Nanobody binding to a GIY-YIG nuclease family protein

A cysteine sits in one of the target's helices, a small, largely nonpolar side chain in a neighborhood of charged and polar ones. The target is a GIY-YIG nuclease family protein from Gammaproteobacteria, possibly just one domain of it, and the binder is a nanobody. Every structure and binding outcome here is a computer prediction, and none is a laboratory measurement.

Target sequence: MNISLARLDAREKWSVYLILASDTSLYCGITNDVERRFKQHQTGKGAKYFRGRQPVKVAWQLNNLTHRQAAAIEPKIKKLSRKRKCQLVNQQSNYSELEQILATK

Starting nanobody: QVQLVESGGGLVQAGGSLRLSCAASGSSLSTPIVGWYRQAPGKQRELVAAILNPGQTYYADSVKGRFTLSRDNAKNTVYLQMNSLKPEDTAVYYCNVIFDGNYWGQGTQVTVSS

Here is the predicted structure of the unmutated complex.
């Protein structure tokens, strides 16, 4: 086993994601386990945002980030317009494409 | 300005099929998130199905396997094919589009008789 590969997996477990909500909004968050976090949102154990909204689907996610990377990206995505968030979803943007979207504002 | 027109509703016997259409003007439907919602009398409006991109669709558990979304980009139209209809599917069906704003159609009535 390559020790470098094992450490890389342990360090890069974070994701940033957009969830489509029942009111048509797109909710941004970060987590180290998207499936578990989605279930928490569904069952009332997650964000307050979902107290009056049902989480419908993880519409987009960007995986294999460090916690620091995810935490830096999250506020930038939250500030995007609806159109830009929809662009992330429709294109299933990777890191490089996300960087381009963030640069053009 | 995006405007949406639903059509294809009507009266149908249980077990039958209908195909709903959502035609857009003022924007292409190929890139925005498109959803179908329904509201039965005395109930809250609920999301039935959504298409986020060609590889990402959502269906409510109550319709999964019976309803299918599709797009016709040439006609700027999204379709909801509804098969094996049940009386519980009776509702006004609304098309919703998320683009630079949040747009709704006027709705089309679907009535399923036993």
């Amino acid at each position: 086993m390559n020790i470098s590969l094992a450490r890389l997996d342990a360090r890069e477990k974070w994701s940033v994601y957009l969830i489509l909500a029942s009111d048509t909004s797109l909710y941004c968050g970060i987590t180290n386990d998207v499936e578990r976090r989605f279930k928490q949102h569904q069952t009332g154990k997650g964000a307050k945002y979902f107290r009056g909204r049902q989480p419908v689907k993880v519409a987009w996610q960007l995986n294999n980030l460090t916690h620091r990377q995810a935490a830096a990206i999250e506020p930038k995505i939250k500030k995007l317009s609806r159109k830009r968030k929809c662009q992330l979803v429709n294109q299933q943007s990777n890191y490089s494409e996300l960087e381009q979207i963030l640069a053009t504002k | 300005q995006v405007q949406l027109v639903e059509s294809g509703g009507g009266l149908v016997q249980a077990g039958g099929s209908l195909r709903l259409s959502c035609a857009a003007s003022g924007s292409s439907l190929s890139t925005p998130i498109v959803g179908w919602y329904r509201q039965a009398p005395g109930k809250q409006r609920e999301l039935v199905a959504a298409i986020l991109n060609p590889g990402q669709t959502y269906y409510a558990d109550s319709v999964k396997g019976r309803f299918t979304l599709s797009r016709d980009n040439a006609k700027n139209t999204v379709y909801l094919q509804m098969n094996s209809l049940k009386p519980e599917d009776t509702a006004v069906y609304y098309c919703n589009v998320i683009f630079d704003g949040n747009y709704w159609g006027q709705g089309t009535q679907v009535t399923v008789s036993s």

Residues are numbered sequentially along each chain, not by an antibody scheme. Each step edits the incumbent, the best design so far, and is compared with it. The starting nanobody has no reliably modelled position on the target.

1. What does N53S do in the binder's CDR2? The variant is predicted to bind worse. Serine keeps a polar group but has less reach than asparagine. Neither design settles into a trustworthy pose, so no particular contact can be blamed, and N53 stays.

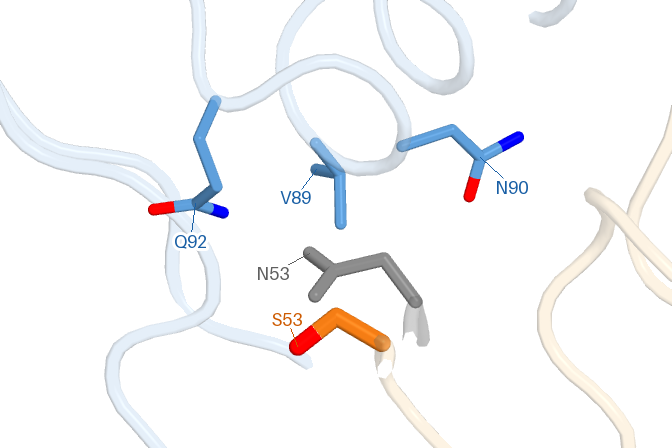
N53S near target V89, N90 and Q92, with the old side chain gray, the new one orange and target residues blue. Dashes in these pictures mark polar contacts in a single prediction; the text counts only contacts that most of the models share.

2. How does T57Q, further along CDR2, fare? Predicted binding is reduced. A short, branched side chain becomes a long, flexible amide, but the placement is uncertain before and after, leaving no contacts to interpret. The edit is dropped.

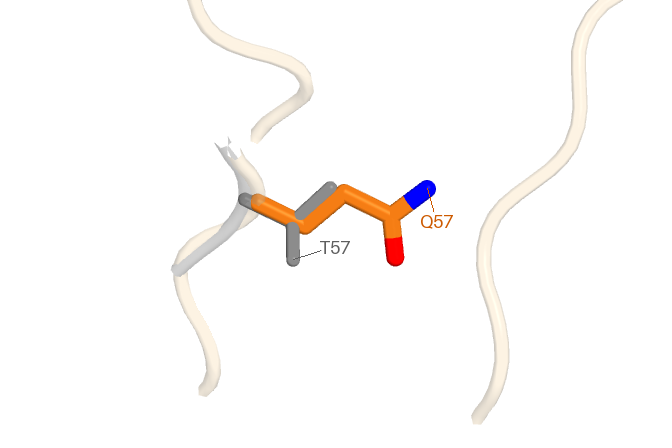
T57Q, with the old binder laid onto the new pose and no target residue close enough to draw.

3. What happens with P32V in CDR1? It is predicted to be deleterious. Replacing proline frees the backbone, which might let the loop wander, though without a dependable pose for either design that is only a guess. The incumbent keeps P32.

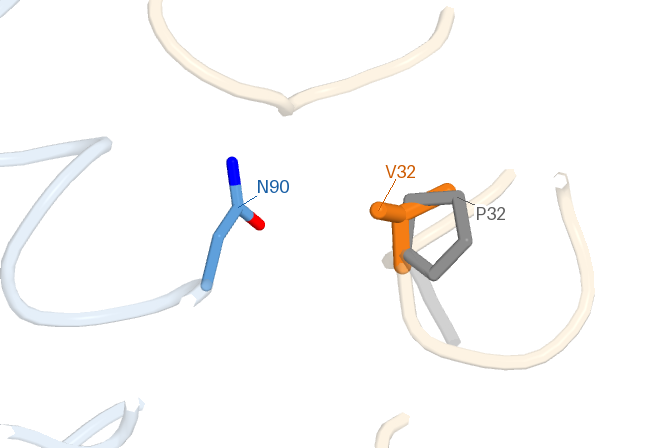
P32V near target N90, with the old binder laid onto the new pose.

4. What comes of combining T31Y, I33S, A50L and D100Y? This design is predicted to bind worse. The edits span all three CDRs, adding bulk at 31, 50 and 100 and removing a hydrophobic side chain at 33. The complex remains poorly defined, their effects cannot be separated, and none is kept.

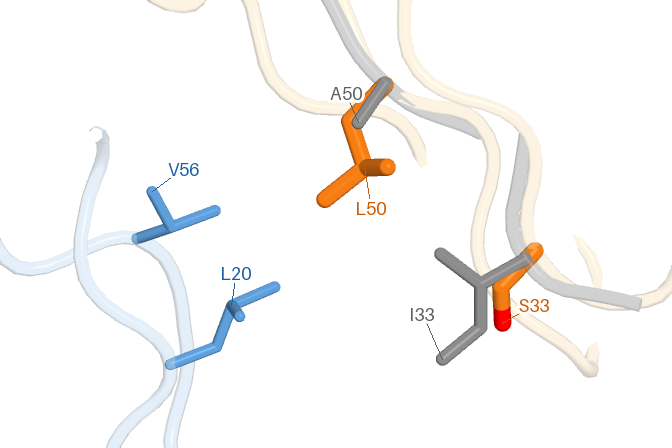
I33S and A50L near target L20 and V56, with the old binder laid onto the new pose.

5. What is the effect of T31I in CDR1? Predicted binding is improved, and the variant becomes the incumbent. A credible pose now appears, in which binder I31 rests against target N90 and hydrogen-bonds to it through its own backbone. Isoleucine keeps threonine's branching but replaces the hydroxyl with hydrocarbon. Since the hydrogen bond needs no particular side chain, the gain may come from closer packing or a better-set loop.

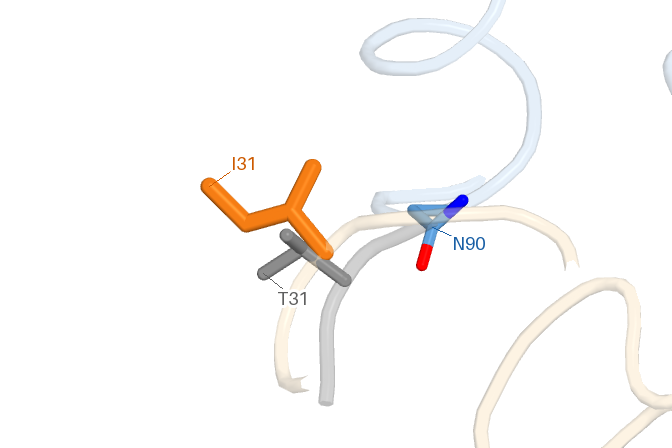
T31I beside target N90.

6. How does the design respond to F99D in CDR3? It is predicted to bind worse. Binder F99 lies against target K83, whose long hydrocarbon stem can support an aromatic ring. Aspartate could in principle pair with the lysine's charge, but the model can no longer place the nanobody reliably. The ring's packing seems to count for more here, and F99 is retained.

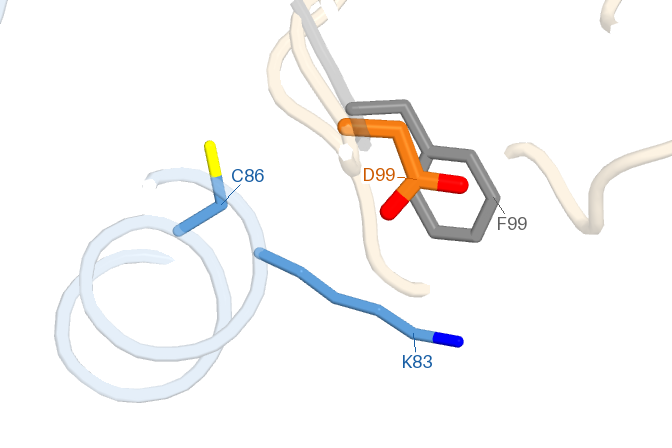
F99D near target K83 and C86.

7. What follows from I33M, Q56T, F99Q and G101Y together? Predicted binding is greatly reduced. In the incumbent, binder I33 nestles against target L26, C86 and V89, while binder Q56 leans on target K57 and hydrogen-bonds to the backbone of V58. Binder F99 covers target K83, and G101 grazes target R82. The variant has no dependable pose. Altered hydrophobic packing, shorter reach at 56 or crowding at 101 could each contribute, and all four edits are discarded.

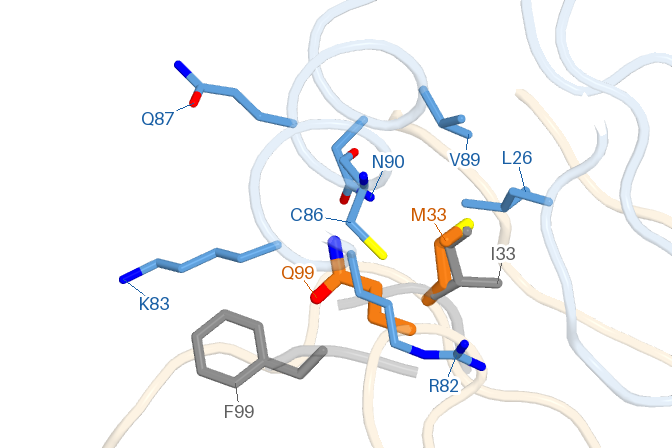
I33M and F99Q near target L26, K83, C86 and V89, with the variant laid onto the earlier design's pose.

8. What does G55R do in CDR2? The edit is predicted to be beneficial and is carried forward. Neither glycine nor arginine holds a lasting contact with the target. Nearby, binder P54 comes to rest on target N90, while binder L52 loosens from target A59. Replacing a flexible glycine may reshape the loop, but the contacts give no direct explanation.

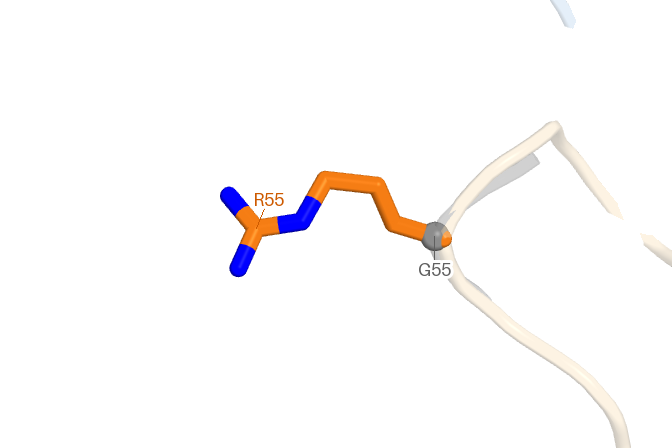
G55R, with no target residue close enough to draw.

9. How does the set Q56L, N96D, I98V and F99L perform? It is predicted to bind much worse. Beforehand, binder I98 fits against target T24, R82 and C86, and binder F99 both lies along target K83 and shares a main-chain hydrogen bond with it. Binder Q56 only brushes target K57 and Q92, as N96 does T24. Afterwards the pose is uncertain. Shrinking two neighboring CDR3 side chains is a plausible cause, but so are the lost amides at 56 and 96. The incumbent stands.

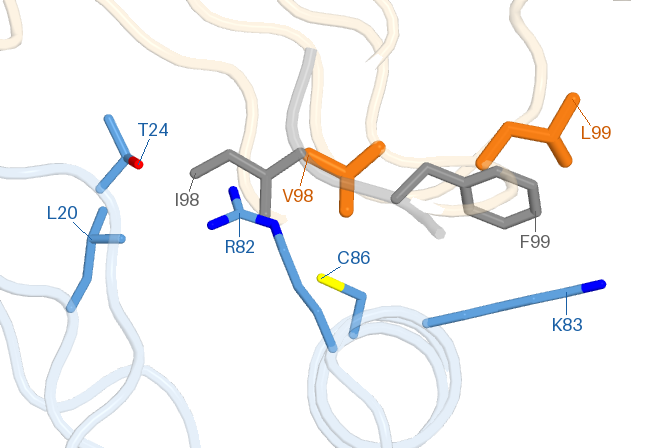
I98V and F99L near target T24, R82, K83 and C86.

10. What does P32I bring to CDR1? Predicted binding is reduced, so proline stays. Binder P32 has no persistent target contact, whereas I32 skims target C86 and N90. Binder N53 gains a hydrogen bond to the backbone of target V89 and binder Q56 settles against target K57, but binder I98 loses its packing against C86. The gains perhaps fail to make up for that nonpolar contact.

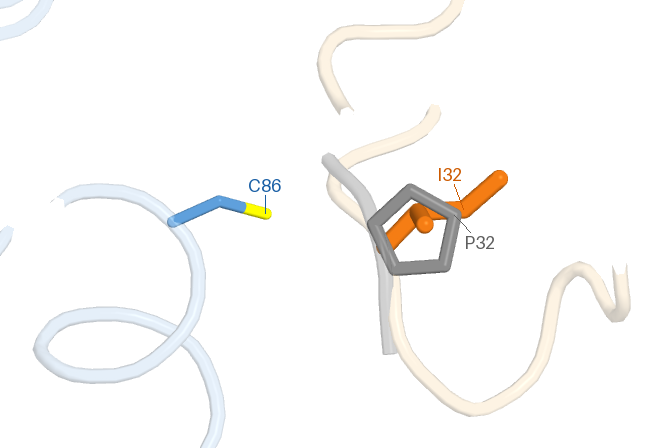
P32I near target C86.

11. What is the result of P54L, N96S, I98H and F99D? Together they are predicted to be strongly deleterious, and none is adopted. Binder L54 lacks proline's contact with target N90, and S96 touches target T24 as lightly as asparagine does. Binder H98 keeps T24 but gives up target R82 and C86. Binder D99 only grazes target R82 and K83, without the main-chain hydrogen bond, and binder W104 leaves T24. CDR2 gains packing with target A59 and hydrogen bonds to V89 and Q92, which apparently cannot offset the losses around CDR3.

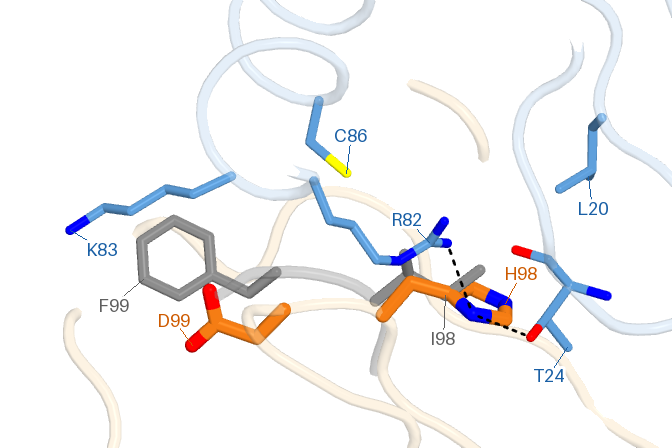
I98H and F99D near target T24, R82, K83 and C86.

12. Where do L52G, N53L, N96L and G101S lead? The variant is predicted to bind far worse. In the incumbent, binder L52 lightly touches target L20, K57, A59, V89 and N90, and binder N53 sits against target N90 and Q92. Binder N96 and G101 have glancing contacts with target T24 and R82, respectively. The edits strip away the leucine side chain at 52 and replace two polar amides with hydrocarbon, and no reliable pose survives. The cost cannot be pinned on one edit, and the set is rejected.

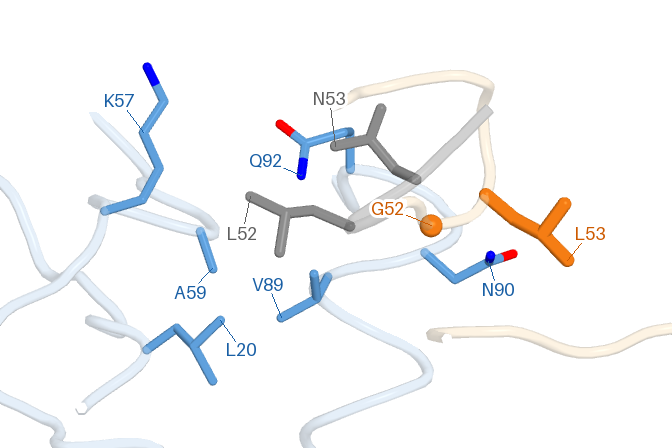
N53L and L52G near target L20, A59, V89, N90 and Q92, with the variant laid onto the earlier design's pose.

13. How does F99D fare now that the binder carries R55? Predicted binding is again reduced, and F99 stays. This time the pose holds, showing what changes. Phenylalanine's packing and main-chain hydrogen bond with target K83 give way to faint contacts with target R82, K83 and C86. No salt bridge appears, despite the two basic residues nearby.

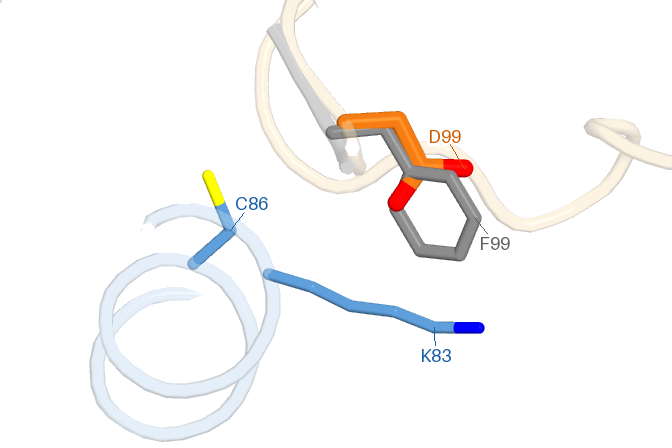
F99D beside target K83 and C86.

14. What happens when S28D, P32I, I98K and F99D are made at once? Predicted binding is greatly improved, and all four enter the incumbent. Binder K98 keeps isoleucine's packing against target T24 and R82, though not C86. It adds a hydrogen bond to the backbone of target D23, and its own backbone bonds to R82. Lysine plausibly suits this spot because it has both a hydrocarbon stem and a polar tip. Binder D28, like serine, makes no steady contact, I32 brushes target C86, and D99 gives up target K83 and merely grazes R82.

The rest of the interface shifts too. Binder Y37 hydrogen-bonds to the backbone of target S22, binder L47 rests against S22, and binder I33 trades target V89 for L20. Binder P54 eases off target N90, and binder N102 loses a hydrogen bond to T24. P32I and F99D are each predicted to be deleterious alone, so I98K is a tempting explanation, but this step does not isolate it from S28D or from the combination.

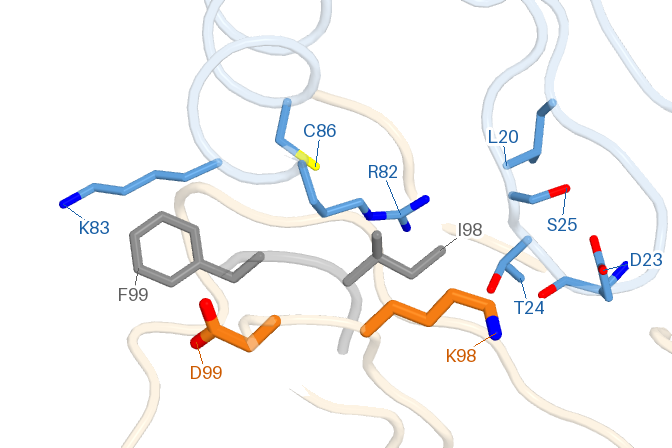
I98K and F99D near target D23, T24, R82, K83 and C86.

15. What does P54K do in CDR2? The variant is predicted to bind better and takes over as incumbent. Binder P54 has only a slight contact with target N90 by now, and lysine has no stable partner at all. Elsewhere, binder Y37 gains a hydrogen bond to the backbone of target T24. The benefit may be indirect, with a freer loop letting the framework seat more closely.

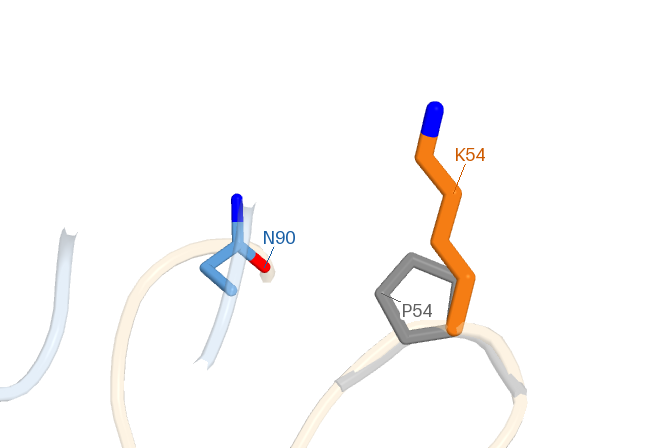
P54K near target N90.

16. How does K98H play out in CDR3? It is predicted to be strongly deleterious, so K98 remains. Histidine still lies against target T24 and R82, and hydrogen-bonds to both, including the backbone of T24. However, lysine's bond to the backbone of target D23 is gone, and binder L47 lifts away from target S22 and T24. The shorter, stiffer side chain may satisfy its nearest partners at the expense of the wider fit.

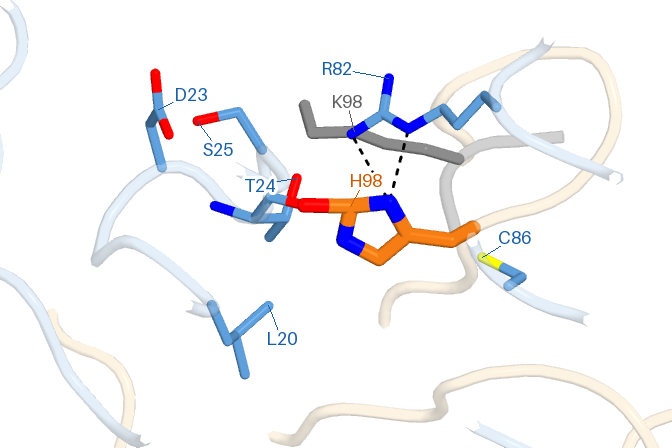
K98H near target D23, T24 and R82.

17. What is the consequence of L52R in CDR2? Predicted binding is sharply reduced. Binder L52 fits against target L20, K57 and A59, and with arginine the pose becomes unreliable. A long, positively charged side chain probably sits poorly between two nonpolar residues and a lysine. Leucine is kept.

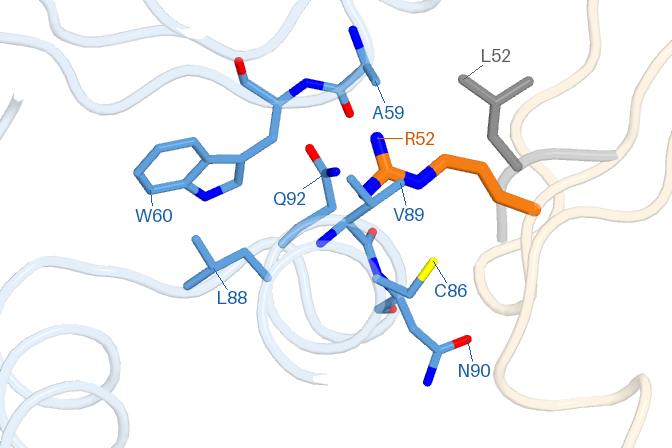
L52R near target A59, C86, V89 and N90, with the variant laid onto the earlier design's pose.

18. What do A50V, L52F, T57P and Y58F do to CDR2? The design is predicted to bind much worse, and the incumbent is unchanged. Binder V50 presses more closely on target L20 than alanine does. Binder F52 keeps L20 but exchanges target K57 and A59 for V89. Binder P57 loses threonine's light touch on K57, while F58 lies against target V56 just as tyrosine does. Binder I31, N53 and K54 gain contacts with target N90, but binder I33 leaves L20, and both Y37 and L47 lose contacts with target T24. The added bulk may tip the nanobody toward N90 and away from the T24 side, though no single edit can be blamed.

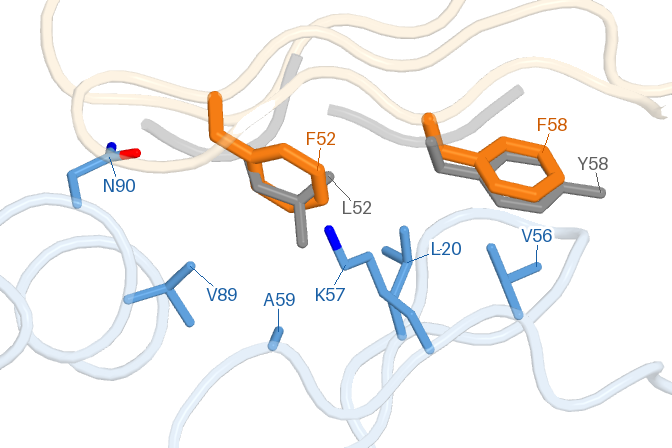
L52F and Y58F near target L20, V56, K57, A59 and V89.

The best design overall is the one from step 15. It carries S28D, T31I, P32I, P54K, G55R, I98K and F99D, has a confidently modelled interface, and is predicted to bind far better than the start.

Final nanobody: QVQLVESGGGLVQAGGSLRLSCAASGSDLSIIIVGWYRQAPGKQRELVAAILNKRQTYYADSVKGRFTLSRDNAKNTVYLQMNSLKPEDTAVYYCNVKDDGNYWGQGTQVTVSS

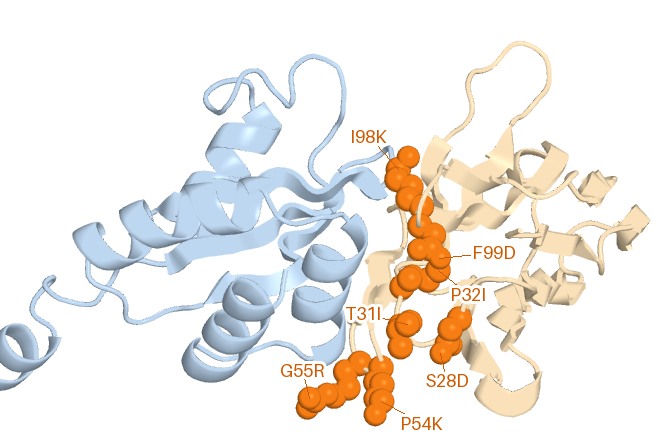
The whole final complex, with the target pale blue, the binder pale orange and side chains that differ from the start as orange spheres.

What does this target want from a binder? The predictions favor compact hydrophobic side chains over its nonpolar patch: binder I33 against target L20, L26 and C86, and binder L52 against target L20, K57 and A59. Along target S22, D23 and T24, they favor hydrogen-bond donors. Binder Y37, in the framework, bonds to the backbone of all three, N96 bonds to T24, and the long, flexible K98 reaches the backbone of D23 while lying against T24 and R82.

Around these, binder L47 covers target S22, T24 and V56, and the ring of binder Y58 also meets V56. Amides suit the polar edge, where binder N53 bonds to the backbone of target V89, and binder Q56 to target Q92 and the backbone of V58. Of all these positions, only 52 and 98 are tested by single edits in a well-defined pose, so the other preferences rest mainly on modelled contacts.

The predictions argue against arginine at 52, histidine at 98, and P32I or F99D made alone. They favor I31, K54 and R55, although none is a main contact in the final complex. Above all, they favor keeping the binder seated across both target L20 and the S22 to T24 stretch over adding local contacts that disturb that fit.